# Shaping a minibinder for a CopZ zinc binding domain

The target is a bacterial CopZ zinc binding domain-containing protein.

Target sequence: MEQIFKQCPACRTTWFDYTDFLADPCLQLIGYQALFENLTKGLFLFNHSCGTTMSITVEALQHLYSGPVYTERVIGSKKCPGLCLVKKETGPCPAECDCAYVRSIMQIVKQWQKGEICVREDAGRNLPLQR

Starting binder sequence: PPFTRESLKSLVKSIMKEYMKEHGIDDDIMFEFIVQIMLDNIDYFKNEENLYNATIDVLSQYYPQ

Co-folded model of the target and the binder:
Amino acid sequence: MEQIFKQCPACRTTWFDYTDFLADPCLQLIGYQALFENLTKGLFLFNHSCGTTMSITVEALQHLYSGPVYTERVIGSKKCPGLCLVKKETGPCPAECDCAYVRSIMQIVKQWQKGEICVREDAGRNLPLQR
Amino acid sequence: PPFTRESLKSLVKSIMKEYMKEHGIDDDIMFEFIVQIMLDNIDYFKNEENLYNATIDVLSQYYPQ
Repeated sequence: MEQIFKQCPACRTTWFDYTDFLADPCLQLIGYQALFENLTKGLFLFNHSCGTTMSITVEALQHLYSGPVYTERVIGSKKCPGLCLVKKETGPCPAECDCAYVRSIMQIVKQWQKGEICVREDAGRNLPLQR
Repeated sequence: PPFTRESLKSLVKSIMKEYMKEHGIDDDIMFEFIVQIMLDNIDYFKNEENLYNATIDVLSQYYPQ
């Protein structure tokens, strides 16, 4: 029985490991939603060329990061720019806070070498293909 | 629009309660988080089947049985 990494809930495209998923030019990281009670259970949001949005847990991709991890929670204070409260924000965090490593993972994902050009029409326009 | 916030919340809660009951899950923090995730993404759902499949997709990442 073969373990899969992710299956698209709409078109049933299957990625067997995270490298296939991250290298797929038909996928685009578009957001992040934090669970501050447990940061590993937060969700990265990806658009797929089939027109759906799917999620991947932080836990599923946390092995990509091996840098410093901070322990102070600064969300809600003036030290925090609030990036983890904005769903569509995928940029790096300047603060040394406990959630900063998740934003570092997002940079790794955004910089991942993509494979072939996505052949589906309209994939690069950032518009839903659903009707 | 296919959903109001109230109708989406009701449907998601119904799906989640059944799923969590079937899997023996009791996790109020995760319940409320997933409900909020689906509400924050209401514009992505075009019908009940789409919402059901998306809700199960999220749940199965946390409770894969």

All structures and binding outcomes described here were computed, not measured.

## The binder's second helix

Trial 1 made Met30Val/Ile37Val in the starting design, the first reference. Met30 had rested against the target's Leu35 and Lys41, and Ile37 against its Gln33 and Leu43. The predicted grip tightened, and the variant became the reference. Val37 kept its partners and Val30 only grazed target Lys41, while the binder's Phe33 gained contact with target Gln33 and Gly42. Smaller neighbours may have let that ring settle closer.

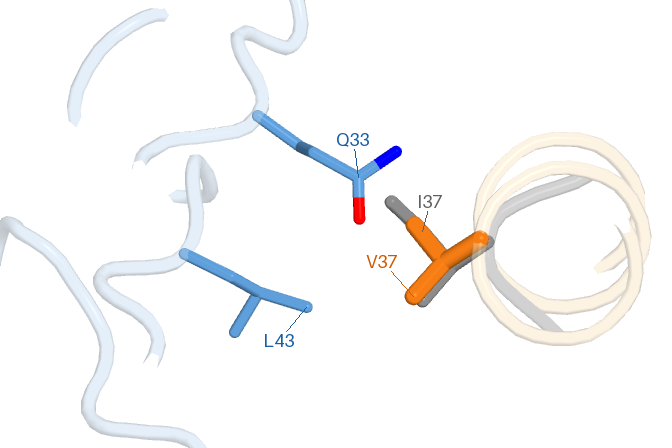
Ile37Val beside target Gln33 and Leu43, with the old side chain gray, the new one orange and target residues blue. In every panel, a dashed line is a polar contact in that particular model; a bond that most other predictions lack is treated as absent in the text.

Trial 2 assessed Phe33Val/Asn41His. Phe33 had lain across the target's Gln33, Ala34, Leu35, Gly42 and Leu43, and Asn41 had hydrogen-bonded to its Gln33 and Lys87. In the prediction, the binder badly underperformed the reference and could not be placed reliably. Valine is probably too short to cover that largely nonpolar patch, though histidine may also have disturbed the hydrogen bonds.

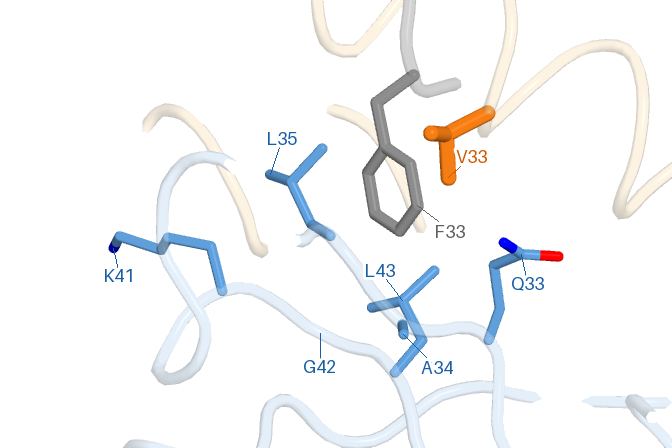
Phe33Val with target Gln33, Ala34, Leu35 and Leu43.

## Polar and aromatic contacts on the second and third helices

Trial 3 tried Asp40Asn/Gln61Glu/Tyr62Leu. Asp40 had hydrogen-bonded to target Gln33 and, through backbone, Lys87. On the third helix, Gln61 had bonded to target Ser55 and Thr57, while Tyr62 had touched target Thr57 and bonded to the backbone of Lys41. The variant was expected to fall far short of the reference. Asn40 lost the hydrogen bonds, and Leu62 leaned on target Lys41 and Leu43. Glu61 formed a salt bridge with target Lys6 but stopped bonding to Ser55. The new charge pair apparently could not repay the losses.

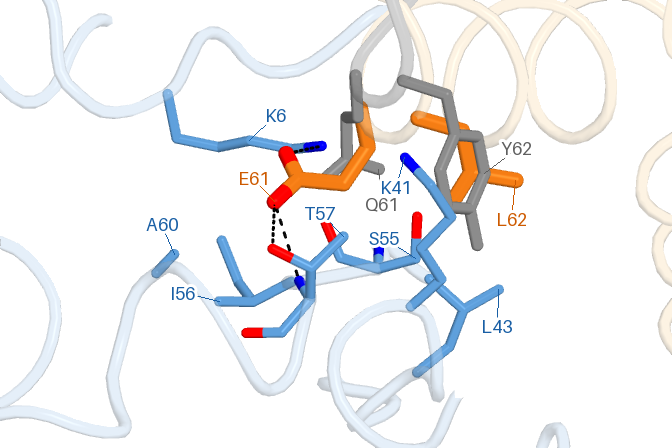
Gln61Glu/Tyr62Leu with target Lys6, Lys41, Leu43, Ser55 and Thr57.

Trial 4 combined Phe33Tyr/Asp43Glu/Tyr62Leu. Phe33 had covered the patch around target Leu35 and Leu43, Asp43 had no lasting partner, and Tyr62 had met target Lys41 and Thr57. The modelled complex was more stable, and this variant became the reference, carrying all five mutations accepted so far.

Tyr33 kept most of the ring's packing and added hydrogen bonds to the backbone of target Gln33 and Leu43. Glu43 stayed unengaged and Leu62 touched only target Lys41, while the binder's Asn41 reached target Thr53 and its Tyr44 reached target Asn47 and Thr52. The added hydroxyl is a plausible source of the gain, since it can satisfy backbone groups that phenylalanine merely covers, but it was not tested alone.

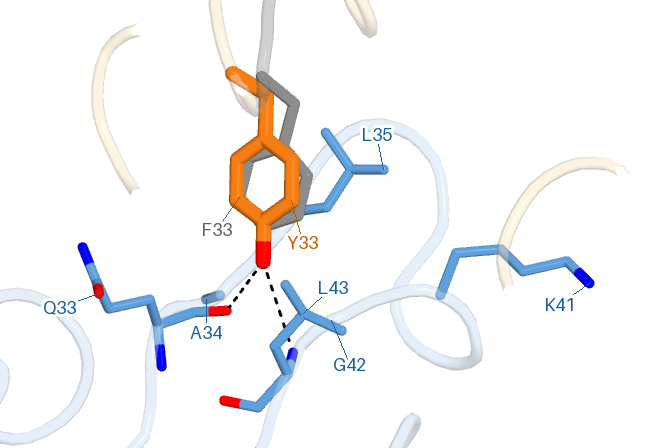
Phe33Tyr with target Gln33, Ala34, Leu35 and Leu43.

Trial 5 introduced Tyr33Asp/Asn53Gln. Tyr33 had both covered and hydrogen-bonded to its patch, and Asn53, on the third helix, had touched target Pro9. The predicted grip loosened drastically, leaving no dependable placement. Aspartate probably suits this site poorly, because it removes the ring and brings a charge close to leucines and backbone carbonyls.

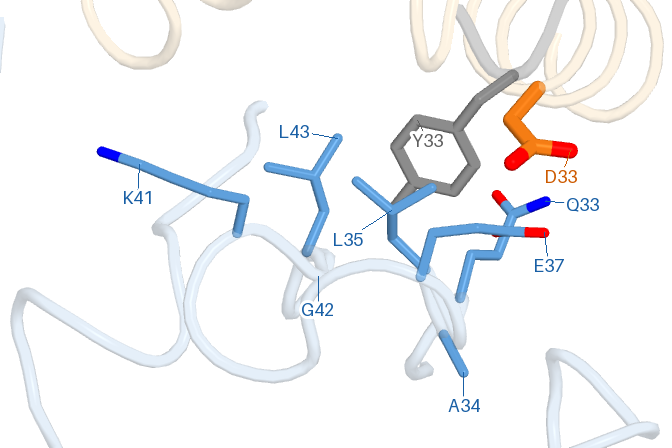
Tyr33Asp overlaid on the reference's pose, near target Gln33, Leu35 and Leu43.

## The rim and centre of the interface

Trial 6 assessed Ile29Val/Val30Leu/Asn50Trp. Ile29 had touched target Glu37, Val30 had brushed target Leu35, and Asn50 had skimmed target Ala10 and Thr52. The binder was predicted to perform about like the reference, which was retained. Val29 kept its partner, Leu30 met target Leu35 more fully, and Trp50 lay against target Ala10, Gly51 and Thr52. These positions seem tolerant, and extra contact there brought no clear net benefit.

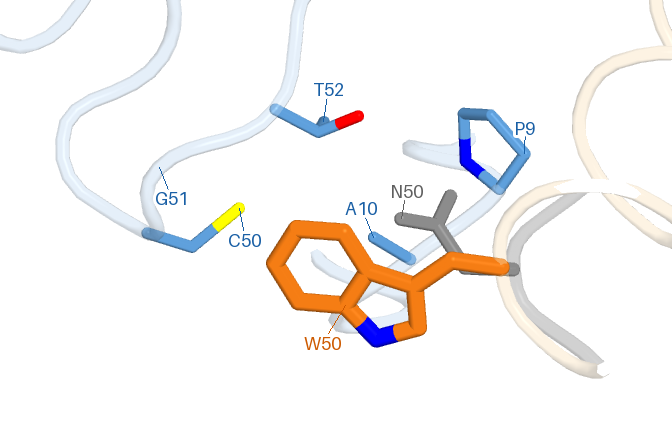
Asn50Trp with target Ala10, Gly51 and Thr52.

Trial 7 tested Tyr33Glu/Tyr44His/Asp57Glu. Tyr33 had occupied its patch, Tyr44 had lain against target Asn47, Thr52 and Thr53, and Asp57 had formed a salt bridge with target Lys6. The variant was expected to bind far more weakly than the reference, and its position was unresolved. Glutamate at binder position 33 probably shared aspartate's drawbacks, although the smaller ring at 44 and longer acid at 57 could have contributed.

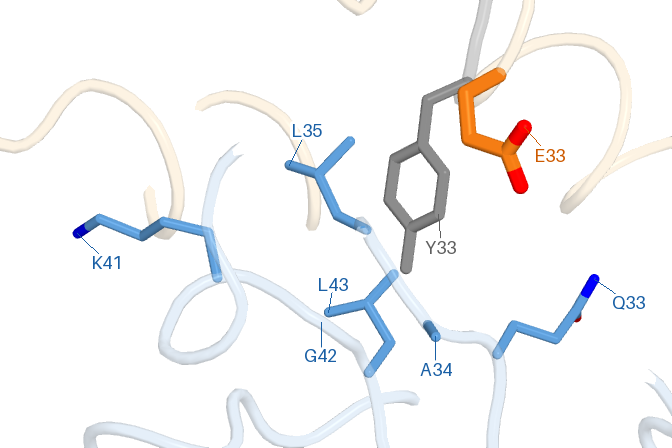
Tyr33Glu overlaid on the reference's pose, near target Gln33, Leu35 and Leu43.

Trial 8 made Tyr33Ser/Asn41Gln/Leu62Lys. Tyr33 had bonded to the target's backbone, Asn41 had engaged its Gln33, Lys87 and Thr53, and Leu62 had rested on its Lys41. The computed complex was much less stable. The binder adopted a different pose, with Ser33 bonded to target Thr52, Gln41 to the backbone of target Lys41, and Lys62 to that of target Gly51. A hydroxyl without the ring's reach and surface probably could not hold the original site.

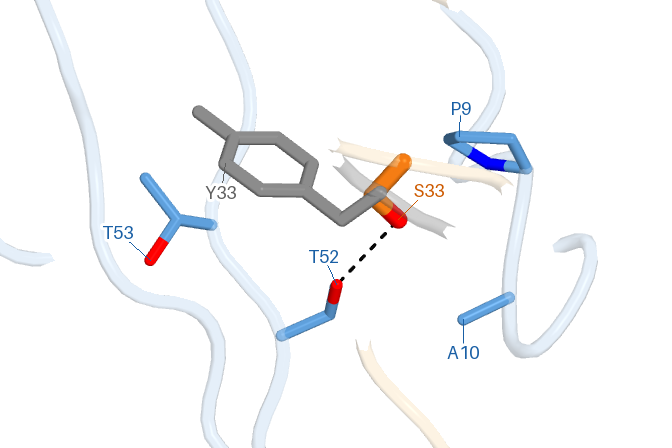
Tyr33Ser near target Pro9, Ala10, Thr52 and Thr53, with the reference binder overlaid on the variant's pose.

Trial 9 tried Ile29Pro/Phe45Pro/Pro64Lys. Ile29 had touched target Glu37. In the binder's loops, Phe45 had no regular target partner and Pro64 had just grazed target Lys41. The modelled grip loosened sharply. None of the new residues held a steady contact, and the binder's Asp40 traded its hydrogen bonds for a salt bridge with target Lys87. Proline lacks a backbone hydrogen-bond donor and restricts the chain, so it may have distorted the second helix or the following loop.

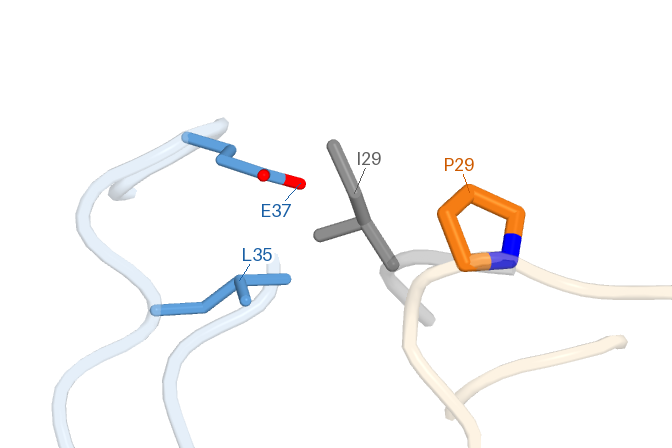
Ile29Pro with target Leu35 and Glu37.

## The third helix and nearby loops

Trial 10 assessed Val58Ser/Leu62Tyr. Val58 had sat against target Leu43, and Leu62 against target Lys41. The binder was predicted to underperform the reference. Ser58 hydrogen-bonded to target Ser55, and Tyr62 regained its bond to the backbone of target Lys41, but both binder positions 58 and 37 lost contact with target Leu43. Since earlier references had carried Tyr62, the loss of nonpolar cover over that leucine is the likelier cause.

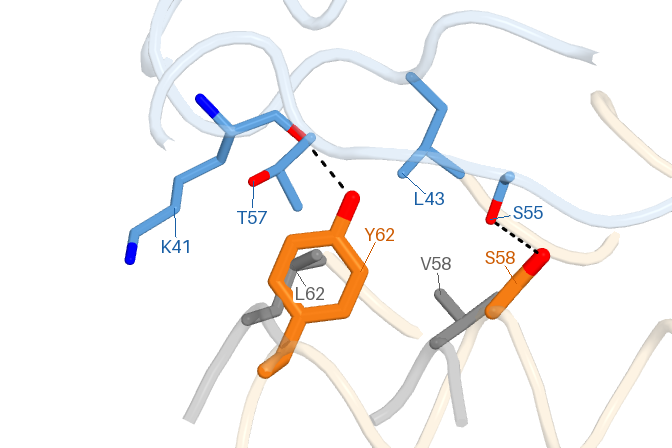
Val58Ser/Leu62Tyr with target Lys41, Leu43, Ser55 and Thr57.

Trial 11 paired Asp57Leu/Leu62Phe, replacing the binder's partners for target Lys6 and Lys41, respectively. The variant was expected to fall well below the reference in binding, and no trustworthy arrangement emerged. Leucine cannot form a salt bridge, whereas phenylalanine resembles the tyrosine previously accommodated at binder position 62, so suspicion falls mainly on Asp57Leu.

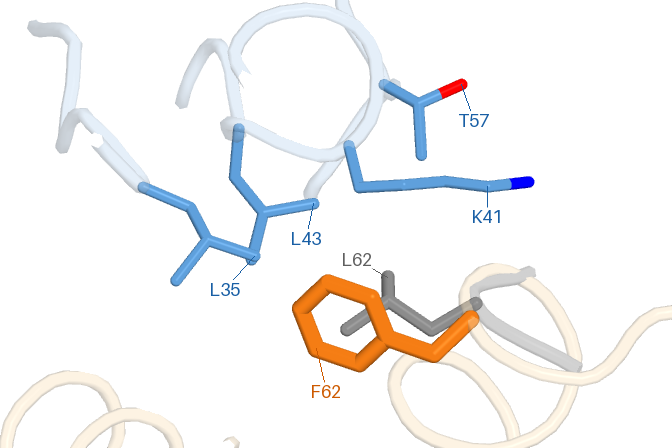
Leu62Phe overlaid on the reference's pose, near target Leu35, Lys41, Leu43 and Thr57.

Trial 12 made Tyr44Phe/Asp57Glu/Gln61His. Tyr44 had covered target Asn47, Thr52 and Thr53, Asp57 had paired with target Lys6, and Gln61 had bonded to target Ser55 and Thr57. The predicted complex was far less stable, with no reliable pose. Each change preserved some chemistry but altered reach or hydrogen bonding. As in trial 7, keeping a negative charge at binder position 57 was not enough, though the culprit could not be singled out.

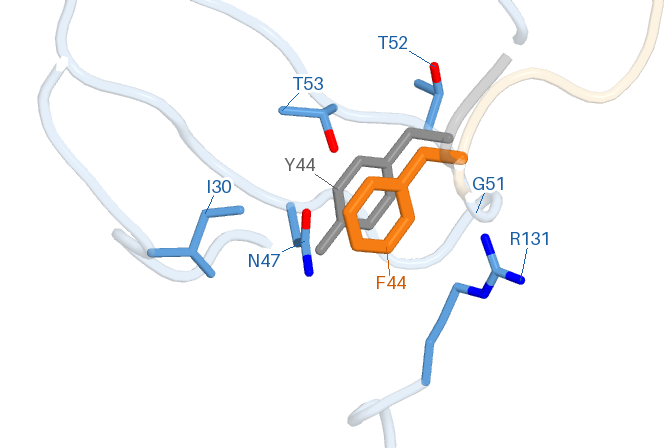
Tyr44Phe with target Asn47, Thr52 and Thr53.

Trial 13 introduced Phe45Gln/Val58Thr/Pro64Glu. Phe45 had no steady target contact, Val58 had pressed against target Leu43, and Pro64 had brushed target Lys41. The computed grip weakened greatly. Gln45 and Glu64 were unengaged, Thr58 only skimmed target Leu43 and Ser55, and the binder's Gln61 lost its bond to the backbone of target Thr57. Like serine, threonine may be too polar beside the leucine. Phe45 may also support the binder's own fold, which target contacts would not reveal.

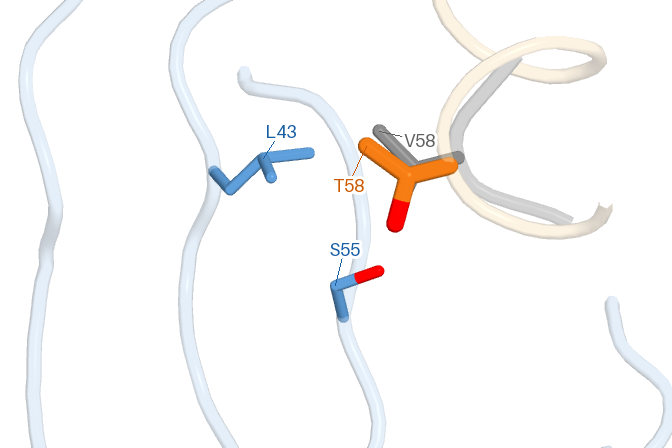
Val58Thr with target Leu43 and Ser55.

## The binder's face toward target Gln33

Trial 14 assessed Asp40Tyr/Asn41Tyr/Leu62Asp. Asp40 and Asn41 had hydrogen-bonded to target Gln33 and Lys87, and Leu62 had touched target Lys41. The binder was predicted to do far worse than the reference and could not be positioned with confidence. Adjacent tyrosines probably crowded a site suited to short polar groups, although Asp62 may have added to the damage.

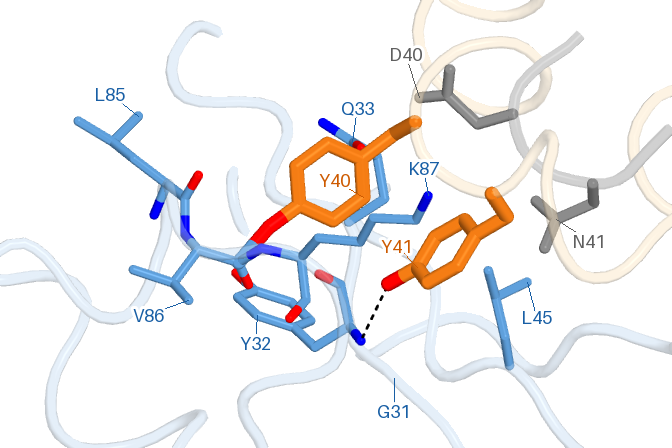
Asp40Tyr/Asn41Tyr with target Gln33, Leu45 and Lys87.

Trial 15 tested Tyr33Met/Ala54Tyr. Tyr33 had bonded to the backbone of target Gln33 and Leu43, while Ala54, on the third helix, had grazed target Pro9. The variant was expected to trail far behind the reference in binding. Met33 touched target Gln33, Leu35 and Leu43 without hydrogen bonding, and Tyr54 reached target Pro9, Thr53 and Met54. Meanwhile, the binder's Asp40 lost its hydrogen bonds and its Val37 left target Leu43. Flexible methionine may be a poor substitute for a ring, or the bulky Tyr54 may have wedged the surfaces apart.

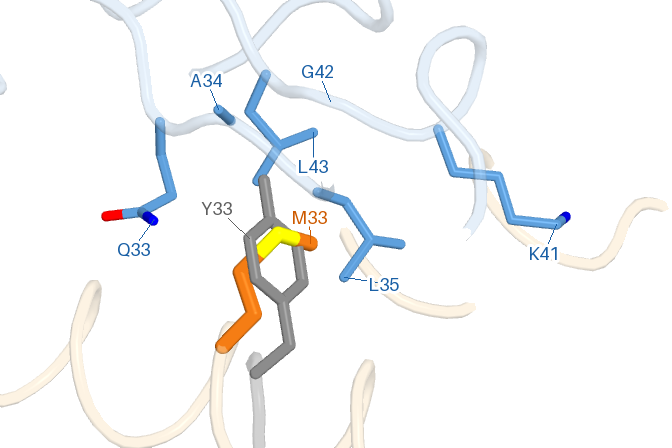
Tyr33Met with target Gln33, Leu35 and Leu43.

Trial 16 combined Tyr33Trp/Asp57Ala, changing the ring beside target Leu35 and Leu43 and the acid paired with target Lys6. The modelled complex was much less stable and had no convincing pose. Tryptophan may be too large for the patch, but alanine also removed the salt bridge, so the cause remained open.

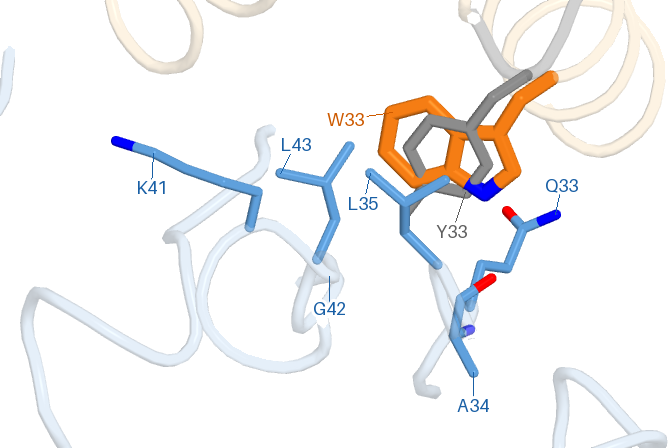
Tyr33Trp overlaid on the reference's pose, near target Gln33, Leu35 and Leu43.

## The target strand at Ser55 and Thr57

Trial 17 made Gln61Tyr/Leu62Val. Gln61 had hydrogen-bonded to the backbone of target Ser55 and Thr57 and to the Ser55 side chain, while Leu62 had leaned on target Lys41. The predicted grip loosened markedly. Tyr61 bonded instead to the backbone of target Phe5 and touched target Lys6, Ile56, Thr57 and Ala60. Val62 made a backbone hydrogen bond with target Lys41, and the binder's Val58 left target Leu43. Broader contact apparently did not replace the amide's fit along the strand.

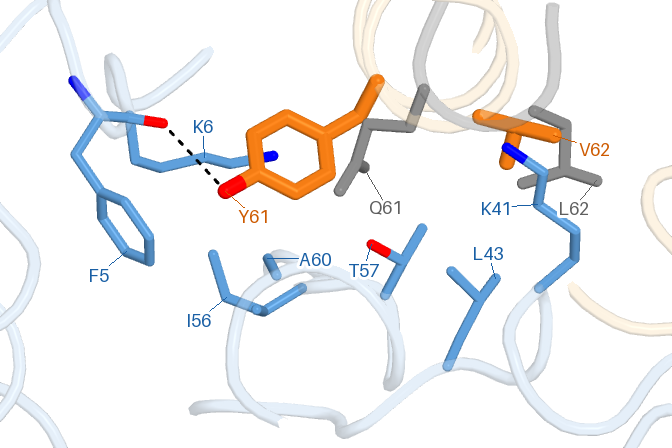
Gln61Tyr/Leu62Val with target Phe5, Lys6, Lys41, Ile56 and Thr57.

Trial 18 assessed Leu8Val/Tyr44Gln/Gln61Glu. Leu8, on the first helix, had no steady target contact, Tyr44 had covered target Asn47, Thr52 and Thr53, and Gln61 had bonded to target Ser55 and Thr57. The binder was predicted to underperform the reference by a wide margin. Val8 stayed unengaged, and Gln44 replaced the ring's packing with a hydrogen bond to target Thr53. Glu61 again paired with target Lys6 and stopped bonding to Ser55. A glutamine amide both donates and accepts hydrogen bonds, whereas a carboxylate only accepts, which may matter along an exposed backbone.

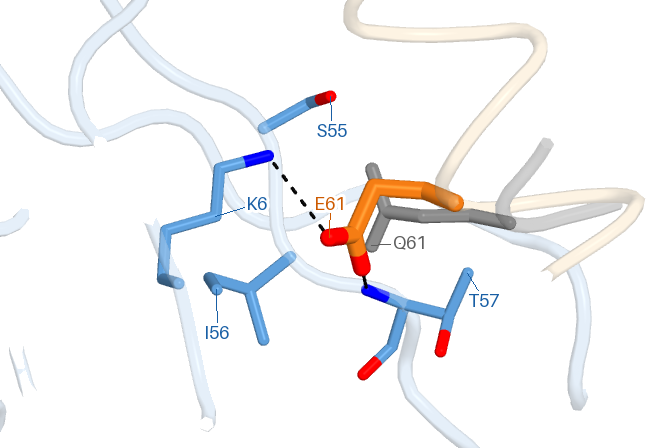
Gln61Glu with target Lys6, Ser55, Ile56 and Thr57.

## The interface as a whole

The best design came from trial 4 and carried Met30Val/Phe33Tyr/Ile37Val/Asp43Glu/Tyr62Leu. It was predicted to bind far better than the starting design, with a confidently modelled interface.

Final binder sequence: PPFTRESLKSLVKSIMKEYMKEHGIDDDIVFEYIVQVMLDNIEYFKNEENLYNATIDVLSQLYPQ

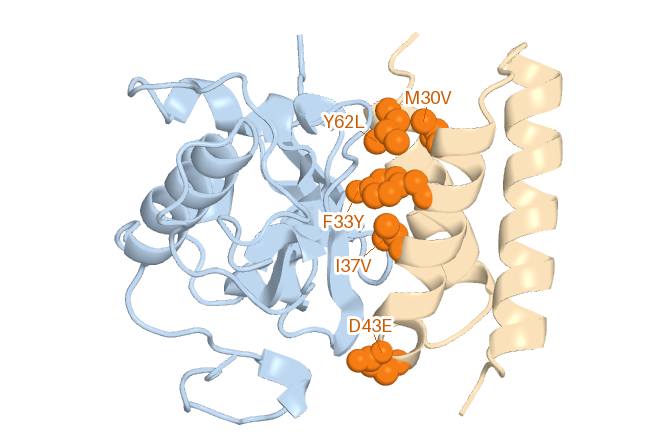
The final complex, with the target pale blue, the binder pale orange and side chains that differ from the start shown as orange spheres.

Because mutations always came in groups, preferences at individual positions remain inferences. The predictions favored tyrosine at binder position 33, with its ring over target Leu35 and Leu43 and its hydroxyl reaching the backbone. They also favored small nonpolar side chains, Val37 and Val58, against target Leu43, and Tyr44 over target Asn47, Thr52 and Thr53.

Around this packing, the favored polar residues were the binder's Asp40 and Asn41 for target Gln33 and Lys87, Asp57 for target Lys6, and Gln61 for target Ser55 and Thr57. Leu62 served beside target Lys41, and binder positions 29, 30 and 50 allowed some variation.

The predictions argued against nonaromatic residues at binder position 33, polar ones at 58, bulky ones at 40 and 41, and proline in the second helix. Every variant that replaced the binder's Tyr44, Phase45-side loop residue Phe45, Asp57 or Gln61 also fared far worse, so the predictions favor preserving these over adding new contacts.